# Minibinder mutations against a carboxymuconolactone decarboxylase-like domain-containing protein

Target sequence: MSQRLDYYSKSPDAAKKYLEFNNILHKKPFLAEIGHLVTLRASQLNGCAFCVDMHVKEAKINGERELRLHHVAVWRESPLFSPRERAALEWTEVLTHLPPHGVPDAVFSRVREQLSEEDLADLSFMIIAINGWNRLGVAFQVVPGSADKLYGLEKANLS

Starting binder sequence: SNIKDLGFEMMDLAEEARDAADSGNHGAYDAKEIRKVATKILKEVKKRGDDKYDEAKAAYDKIMDYLDSGDKKNAKKLNKIMDKFLGLLVRRH

Backbone model:
């Protein structure tokens, strides 16, 4: 299956700004540490195969334990994530599938027990950013692995 | 520079060309730097064996043809070609 539309070439100003916004977030220390779990989980929930493919490969190249990547989809049943990582994953899920009456106070309180106001604000923007990328990838059928050679992702040895 | 950094450099150059066209200051873009960065990008795409190389080369050739023409009154045409070139290269999330 080929990509439906090249959204960068058709909306370059928006795409450029979105990529710059995304890049700012990835430079934040907290998000540099745990963002790969966030982006992978959101991408699984939204069904973006291109995004899951890329995030798993990047995480592995950067030293993430392969078993932890497999456990992200079932993190509630896994002992492999710290309390801070679990808070980030819970926040990812509640913001990706917004409940009909908003985010429950109990969810916010649990997450705040583990994450500072600054880290939570930064995380919230990263979740928004990855959800936007997921929507573009799904809407326009971006092909999984199509950028691998360009970005050196073949080093992950996941063919 | 790596392909990601070159992509950002080229995006900045494309924005400058759009600003020049929008303000009526046609020719206020840096043709020398556009040639330099676009050439580095195409070289890197070829070296990596990317499946989009032929399409990138076609877009690159159109950029060079425009710059070689000396046409300073149609910066919108340059922007359009630059955007196609970037769309083939900046696909990272």
């Amino acid at each position: 299956m080929s990509q439906r539309l090249d959204y960068y070439s058709k909306s370059p100003d928006a795409a450029k700004k979105y990529l710059e916004f995304n890049n700012i977030l990835h430079k934040k220390p907290f998000l540099a540490e745990i963002g790969h779990l966030v982006t992978l989980r959101a991408s699984q929930l939204n069904g973006c195969a291109f995004c899951v493919d890329m995030h798993v490969k990047e995480a592995k190249i950067n030293g993430e334990r392969e078993l932890r990547l497999h456990h992200v989809a079932v993190w509630r049943e896994s002992p492999l994530f710290s309390p801070r990582e679990r808070a980030a994953l819970e926040w990812t899920e509640v913001l990706t599938h917004l409940p009909p009456h908003g985010v429950p106070d109990a969810v916010f309180s649990r997450v705040r027990e583990q994450l500072s106001e600054e880290d939570l604000a930064d995380l919230s923007f990263m979740i928004i950013a990855i959800n936007g990328w997921n929507r573009l990838g799904v809407a326009f059928q971006v092909v999984p692995g199509s950028a691998d050679k360009l970005y050196g992702l073949e080093k992950a040895n996941l063919s | 520079s790596n392909i990601k950094d070159l992509g950002f450099e080229m995006m900045d150059l494309a924005e400058e060309a759009r600003d020049a066209a929008d303000s009526g200051n046609h020719g206020a873009y840096d043709a020398k730097e556009i040639r330099k960065v676009a050439t580095k990008i195409l070289k890197e795409v070829k070296k990596r064996g990317d499946d989009k190389y032929d399409e990138a080369k076609a877009a690159y050739d159109k950029i060079m043809d425009y710059l070689d023409s000396g046409d300073k009154k149609n910066a919108k045409k340059l922007n359009k070609i630059m955007d196609k070139f970037l769309g083939l290269l900046v696909r990272r999330h």

All structures and binding effects here are predicted by computation rather than measured in a laboratory.

## Step 1

Q: In the binder's tail loop, R91 grazes target F50, M54, S146, L150 and Y151, while R92 forms a salt bridge with target E58 and rests on Y151. Is weaker binding predicted for R to Y at position 91 with R to Q at position 92?

A: Yes, weaker binding is predicted, so the start remains the working design. Losing the salt bridge may matter, but the modelled complex is too uncertain to tell.

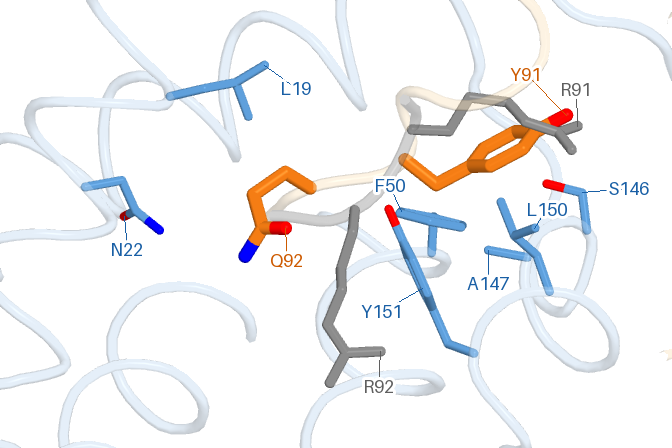
R to Y at position 91 and R to Q at position 92 near target F50 and Y151, with old side chains gray, new ones orange and target residues blue. Here and below, any dashes link polar atoms that lie close in one sampled model; a bond that most other predictions lack is treated as absent in the text.

## Step 2

Q: Binder E15, in helix 1, forms salt bridges with target K16 and K17, while binder R91 makes only glancing contact. Does modelled binding survive E to D at position 15 with R to E at position 91 intact?

A: No, it is predicted to weaken, and both mutations are dropped. Neither residue is placed reliably, though the shorter aspartate might reach the lysines less easily.

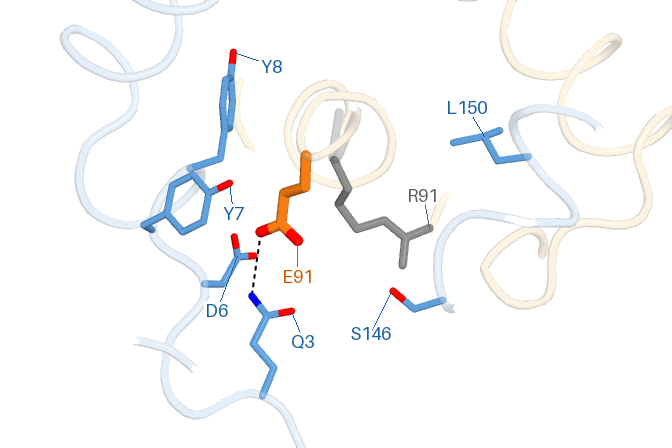
R to E at position 91, with target Y8, S146 and L150.

## Step 3

Q: Take R to Y at position 91 alone, replacing the arginine that skims target F50 and Y151. Good idea or bad idea for predicted binding?

A: Bad idea here; predicted binding drops sharply, and the working design stands. No dependable structure explains why.

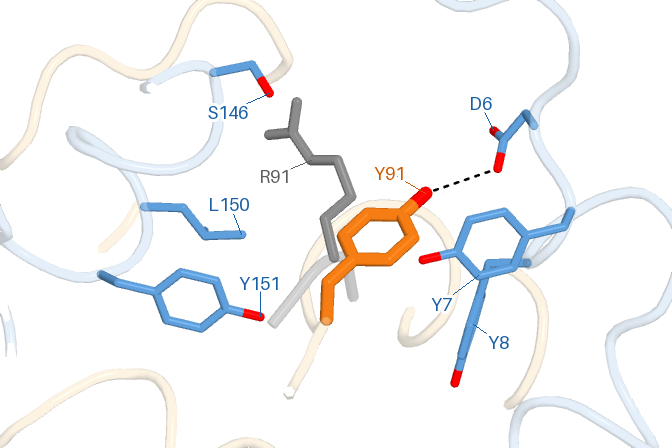
R to Y at position 91, with target Y8, L150 and Y151.

## Step 4

Q: Binder loop residue D50 brushes target S146, K149 and L150, and binder D83, in helix 4, lies against target P12. The tail arginines sit as in step 1. Is computed affinity lost or gained with D to Y at position 50, D to N at position 83, R to Y at position 91 and R to Q at position 92?

A: A large gain is predicted, and this becomes the working design. Binder Y50 leans on target L150, and N83 stays on target P12. Y91 nestles among target F50, A147, L150 and Y151, with a backbone hydrogen bond to Y151, while Q92 meets target F50 and W133.

The same tail mutations fare worse in step 1, so the changes at 50, 83 or both make the difference. Removing negative charge beside nonpolar target residues may help the tail settle.

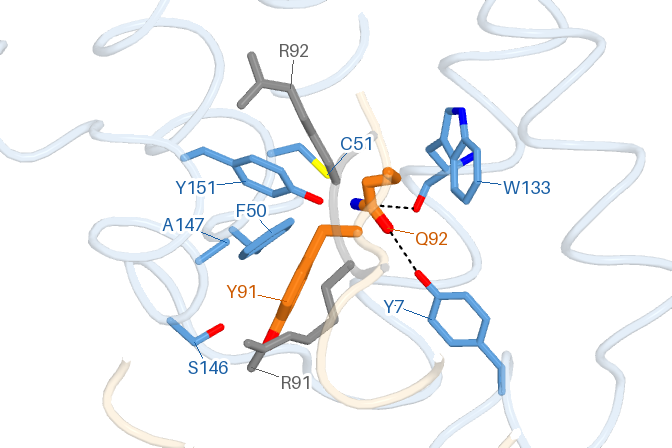
R to Y at position 91 and R to Q at position 92, with target F50, W133 and Y151.

## Step 5

Q: Binder R48, in helix 2, lies along target L150 and hydrogen-bonds to its backbone. Judge R to W at position 48: does predicted binding drop?

A: Yes, computed binding drops steeply, so R48 stays. The tryptophan's placement is uncertain, but its rigid ring probably cannot reproduce the flexible arginine's hydrogen bond.

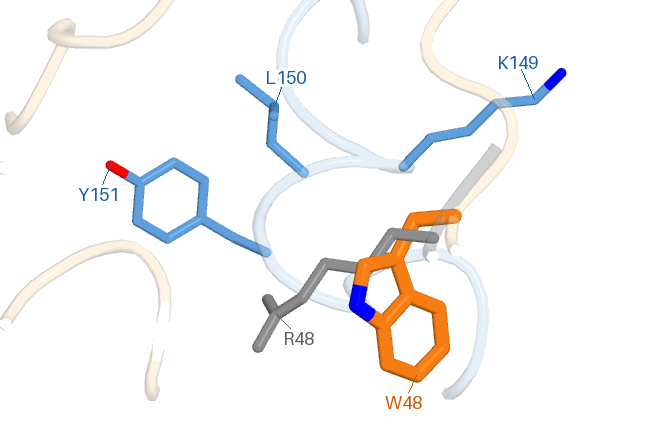
R to W at position 48, with target K149, L150 and Y151.

## Step 6

Q: Binder M11, in helix 1, fits against target Y8, K16 and L19. How does M to W at position 11 affect the computed thermodynamic favourability of binding?

A: It goes far down in the prediction, and M11 is kept. Tryptophan retains those partners and adds target A15, but binder L86, V90 and Y91 lose contact with target Y8, L19 and F50, respectively. Binder E15 also nears the like-charged target D13. The bulky ring seems to pry neighbouring contacts apart.

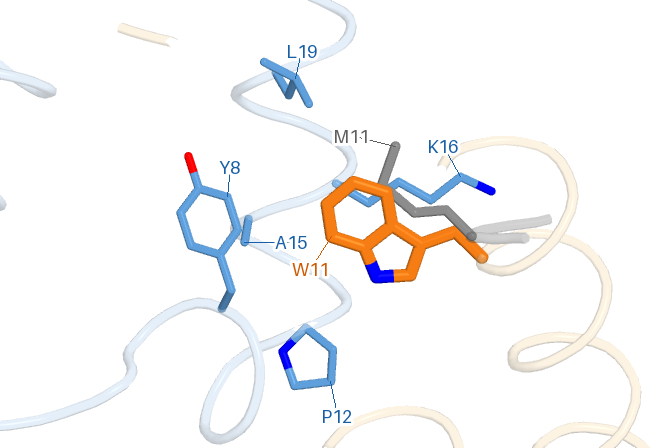
M to W at position 11, with target Y8, A15, K16 and L19.

## Step 7

Q: Binder G7, in helix 1, has no lasting target contact, and Q92 touches target F50 and W133. Would one expect poorer binding from G to L at position 7 with Q to N at position 92?

A: No, one would expect better binding, and both join the working design. L7 just reaches target Y151, and N92 keeps the glutamine's partners. Binder L89 and Y91 gain packing against target L150 and S146, while binder F8 and V90 let go of target E20 and L19. Leucine may steady the helix and the shorter amide may fit better, but their effects cannot be separated.

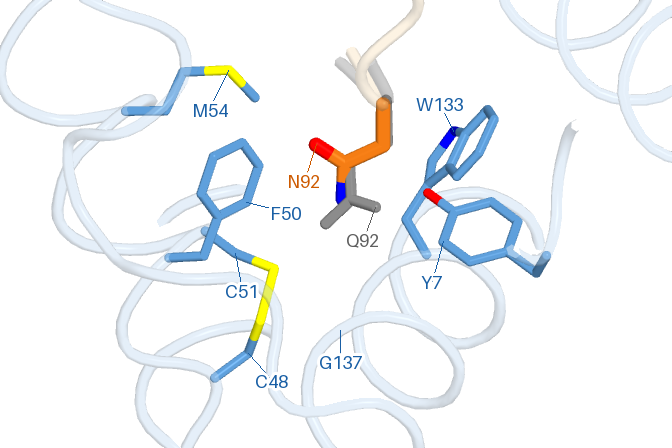
Q to N at position 92, with target F50, M54 and W133.

## Step 8

Q: Binder N2 (helix 1) and K62 (helix 3) lack stable target contacts. Y91 touches target F50, V142, S146, A147, L150 and Y151, and H93 rests on target Y151. N to D at position 2, K to E at position 62, Y to V at position 91 and H to M at position 93: good idea or bad?

A: Neither, really. Predicted binding holds about steady, and the working design is unchanged. V91 keeps only target F50 and Y151, including the backbone hydrogen bond, and M93 stays on Y151. Binder N92 gains contact with target M54 and a hydrogen bond to W133. Gains and losses may cancel.

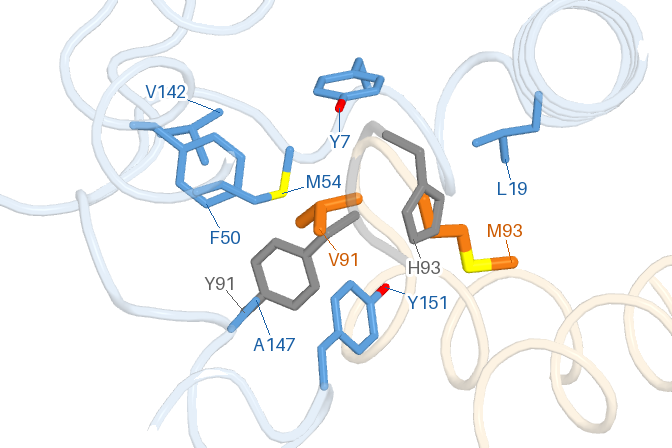
Y to V at position 91 and H to M at position 93, with target F50, M54 and Y151.

## Step 9

Q: In the binder's tail, V90 sits against target Y8. Could you tell me whether V to M at position 90 is expected to lose or gain affinity?

A: It loses predicted affinity, so V90 remains. Methionine reaches target L19 as well as Y8, so the contacts do not explain the loss. Holding a long, flexible side chain in place may cost more than it returns.

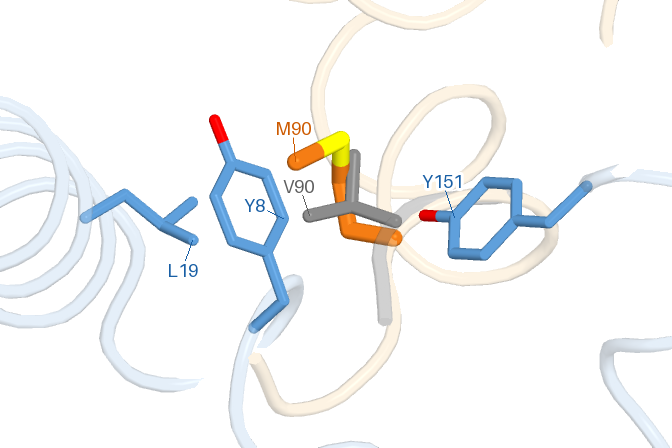
V to M at position 90, with target Y8 and L19.

## Step 10

Q: Binder L86, in helix 4, touches target Y8, and N92 touches target F50 and W133. Judge L to Y at position 86 with N to D at position 92: does predicted binding drop?

A: Yes, modelled binding drops heavily, and neither is kept. Y86 only grazes target Y8 and P12, D92 trades its aromatic partners for a backbone hydrogen bond to target Y8, and binder L89 loses its hydrogen bond to target Y151. Extra bulk at 86 or a charge beside aromatic rings at 92 could be responsible.

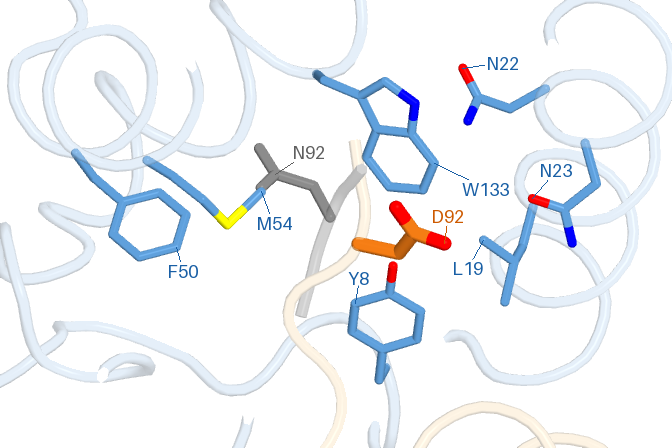
N to D at position 92, with target Y8, F50 and W133.

## Step 11

Q: In binder helix 1, I3 touches target L150 and K4 touches target Y151. K84, in helix 4, skims target D6 and S9, and V90 meets target Y8. How does the modelled favourability of binding respond to I to T at position 3, K to Y at position 4, K to T at position 84 and V to W at position 90?

A: It is computed to fall greatly, and all four are set aside. T3 touches target L150 and Y151, Y4 stays on Y151, and T84 has no steady partner. W90 spreads over target Y7, Y8, L19 and W133, but binder L89 leaves target L150 and Y91 loses its backbone hydrogen bond to target Y151. Tryptophan may displace the tail, though any of the four could contribute.

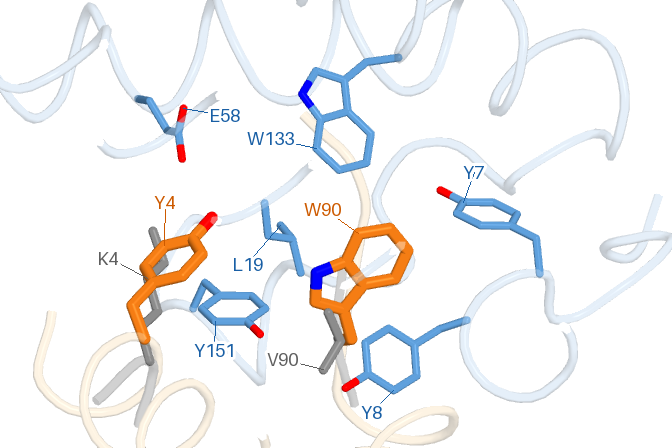
V to W at position 90 and K to Y at position 4, with target Y8, L19, W133 and Y151.

## Step 12

Q: Binder N74 lies in a loop without persistent target contact. Is weaker binding predicted for N to D at position 74?

A: No, comparable binding is expected, and N74 stays. Aspartate finds no target partner either, which probably explains the tolerance.

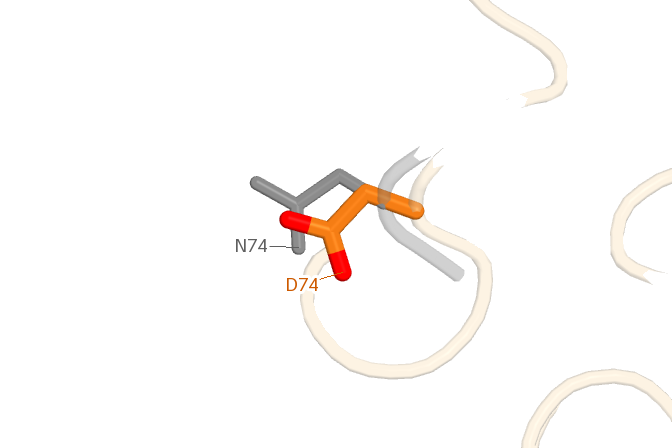
N to D at position 74, with no target residue near enough to draw.

## Step 13

Q: Binder M11 still contacts target Y8, K16 and L19. Does computed binding survive M to V at position 11 intact?

A: No, it weakens in the prediction, so M11 is retained. Valine reaches only target K16. Binder F8 and R18 lose packing against target L19 and D13, and E15 approaches the like-charged target E20, although V90 picks up L19. Together with step 6, this suggests that valine is too short and tryptophan too bulky.

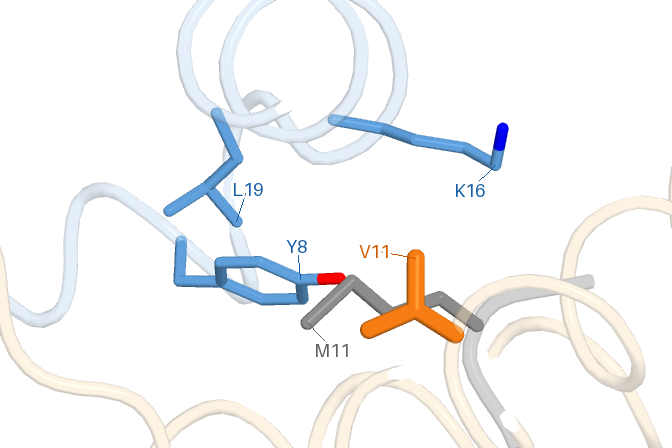
M to V at position 11, with target Y8, K16 and L19.

## Step 14

Q: Binder R18, in helix 1, lies against target D13 and forms a salt bridge with it. R to G at position 18: good idea or bad?

A: Neither; expected binding is about the same, and the working design keeps R18. Glycine gives up the contact, so the salt bridge probably adds little, as is common for charge pairs exposed to water.

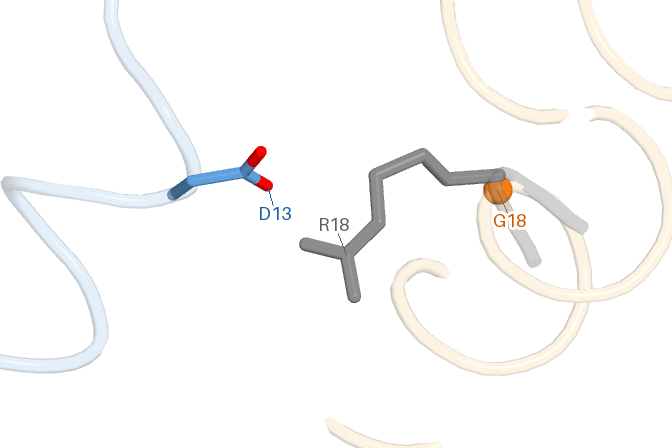
R to G at position 18, with target D13.

## Step 15

Q: H93, at the tip of the binder's tail, rests on target Y151. Is H to M at position 93 alone expected to lose or gain affinity?

A: It gains predicted affinity and enters the working design. M93 keeps the same partner, while binder V90 regains target L19, and N92 adds contact with target M54 and a hydrogen bond to N22. Methionine may help by letting its neighbours sit better. In step 8, the accompanying mutations presumably mask this benefit.

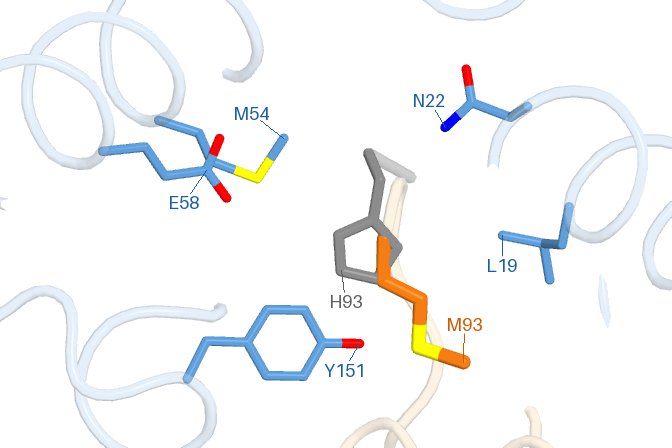
H to M at position 93, with target L19, N22, M54 and Y151.

## The best design and what the target wants

The step 15 design ranks highest, with far better predicted binding than the start. It carries the mutations of steps 4, 7 and 15.

Final binder sequence: SNIKDLLFEMMDLAEEARDAADSGNHGAYDAKEIRKVATKILKEVKKRGYDKYDEAKAAYDKIMDYLDSGDKKNAKKLNKIMNKFLGLLVYNM

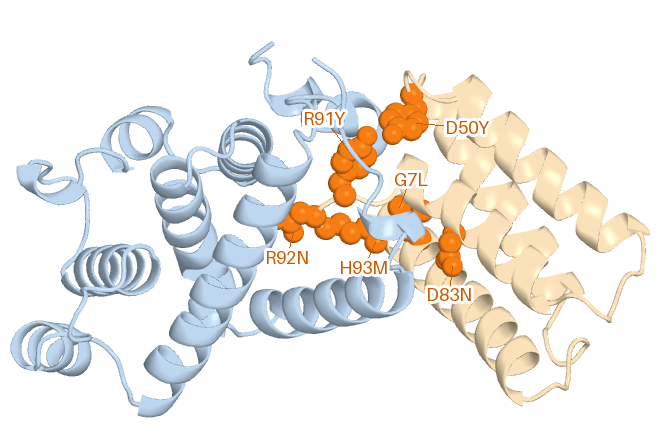
The final complex, with the target pale blue, the binder pale orange and side chains that differ from the start as orange spheres.

The predictions favor a closely fitted binder tail: compact V90 on target Y8 and L19, Y91 against target F50 and Y151, neutral N92 hydrogen-bonding to target N22 and W133, and methionine at 93. Y91 fares well only in designs that also carry Y50 and N83.

Elsewhere they favor a long, flexible, nonpolar side chain at binder position 11 and an arginine at 48 that reaches the backbone of target L150. Acidic binder D12 and E15 pair with the target's K16 and K17 patch, though neither is tested alone.

Binder positions 18 and 74 tolerate the changes tried. The predictions disfavor tryptophan at 11 or 48, valine at 11 and larger side chains at 90, with combined mutations also cautioning against tyrosine at 86 and aspartate at 92.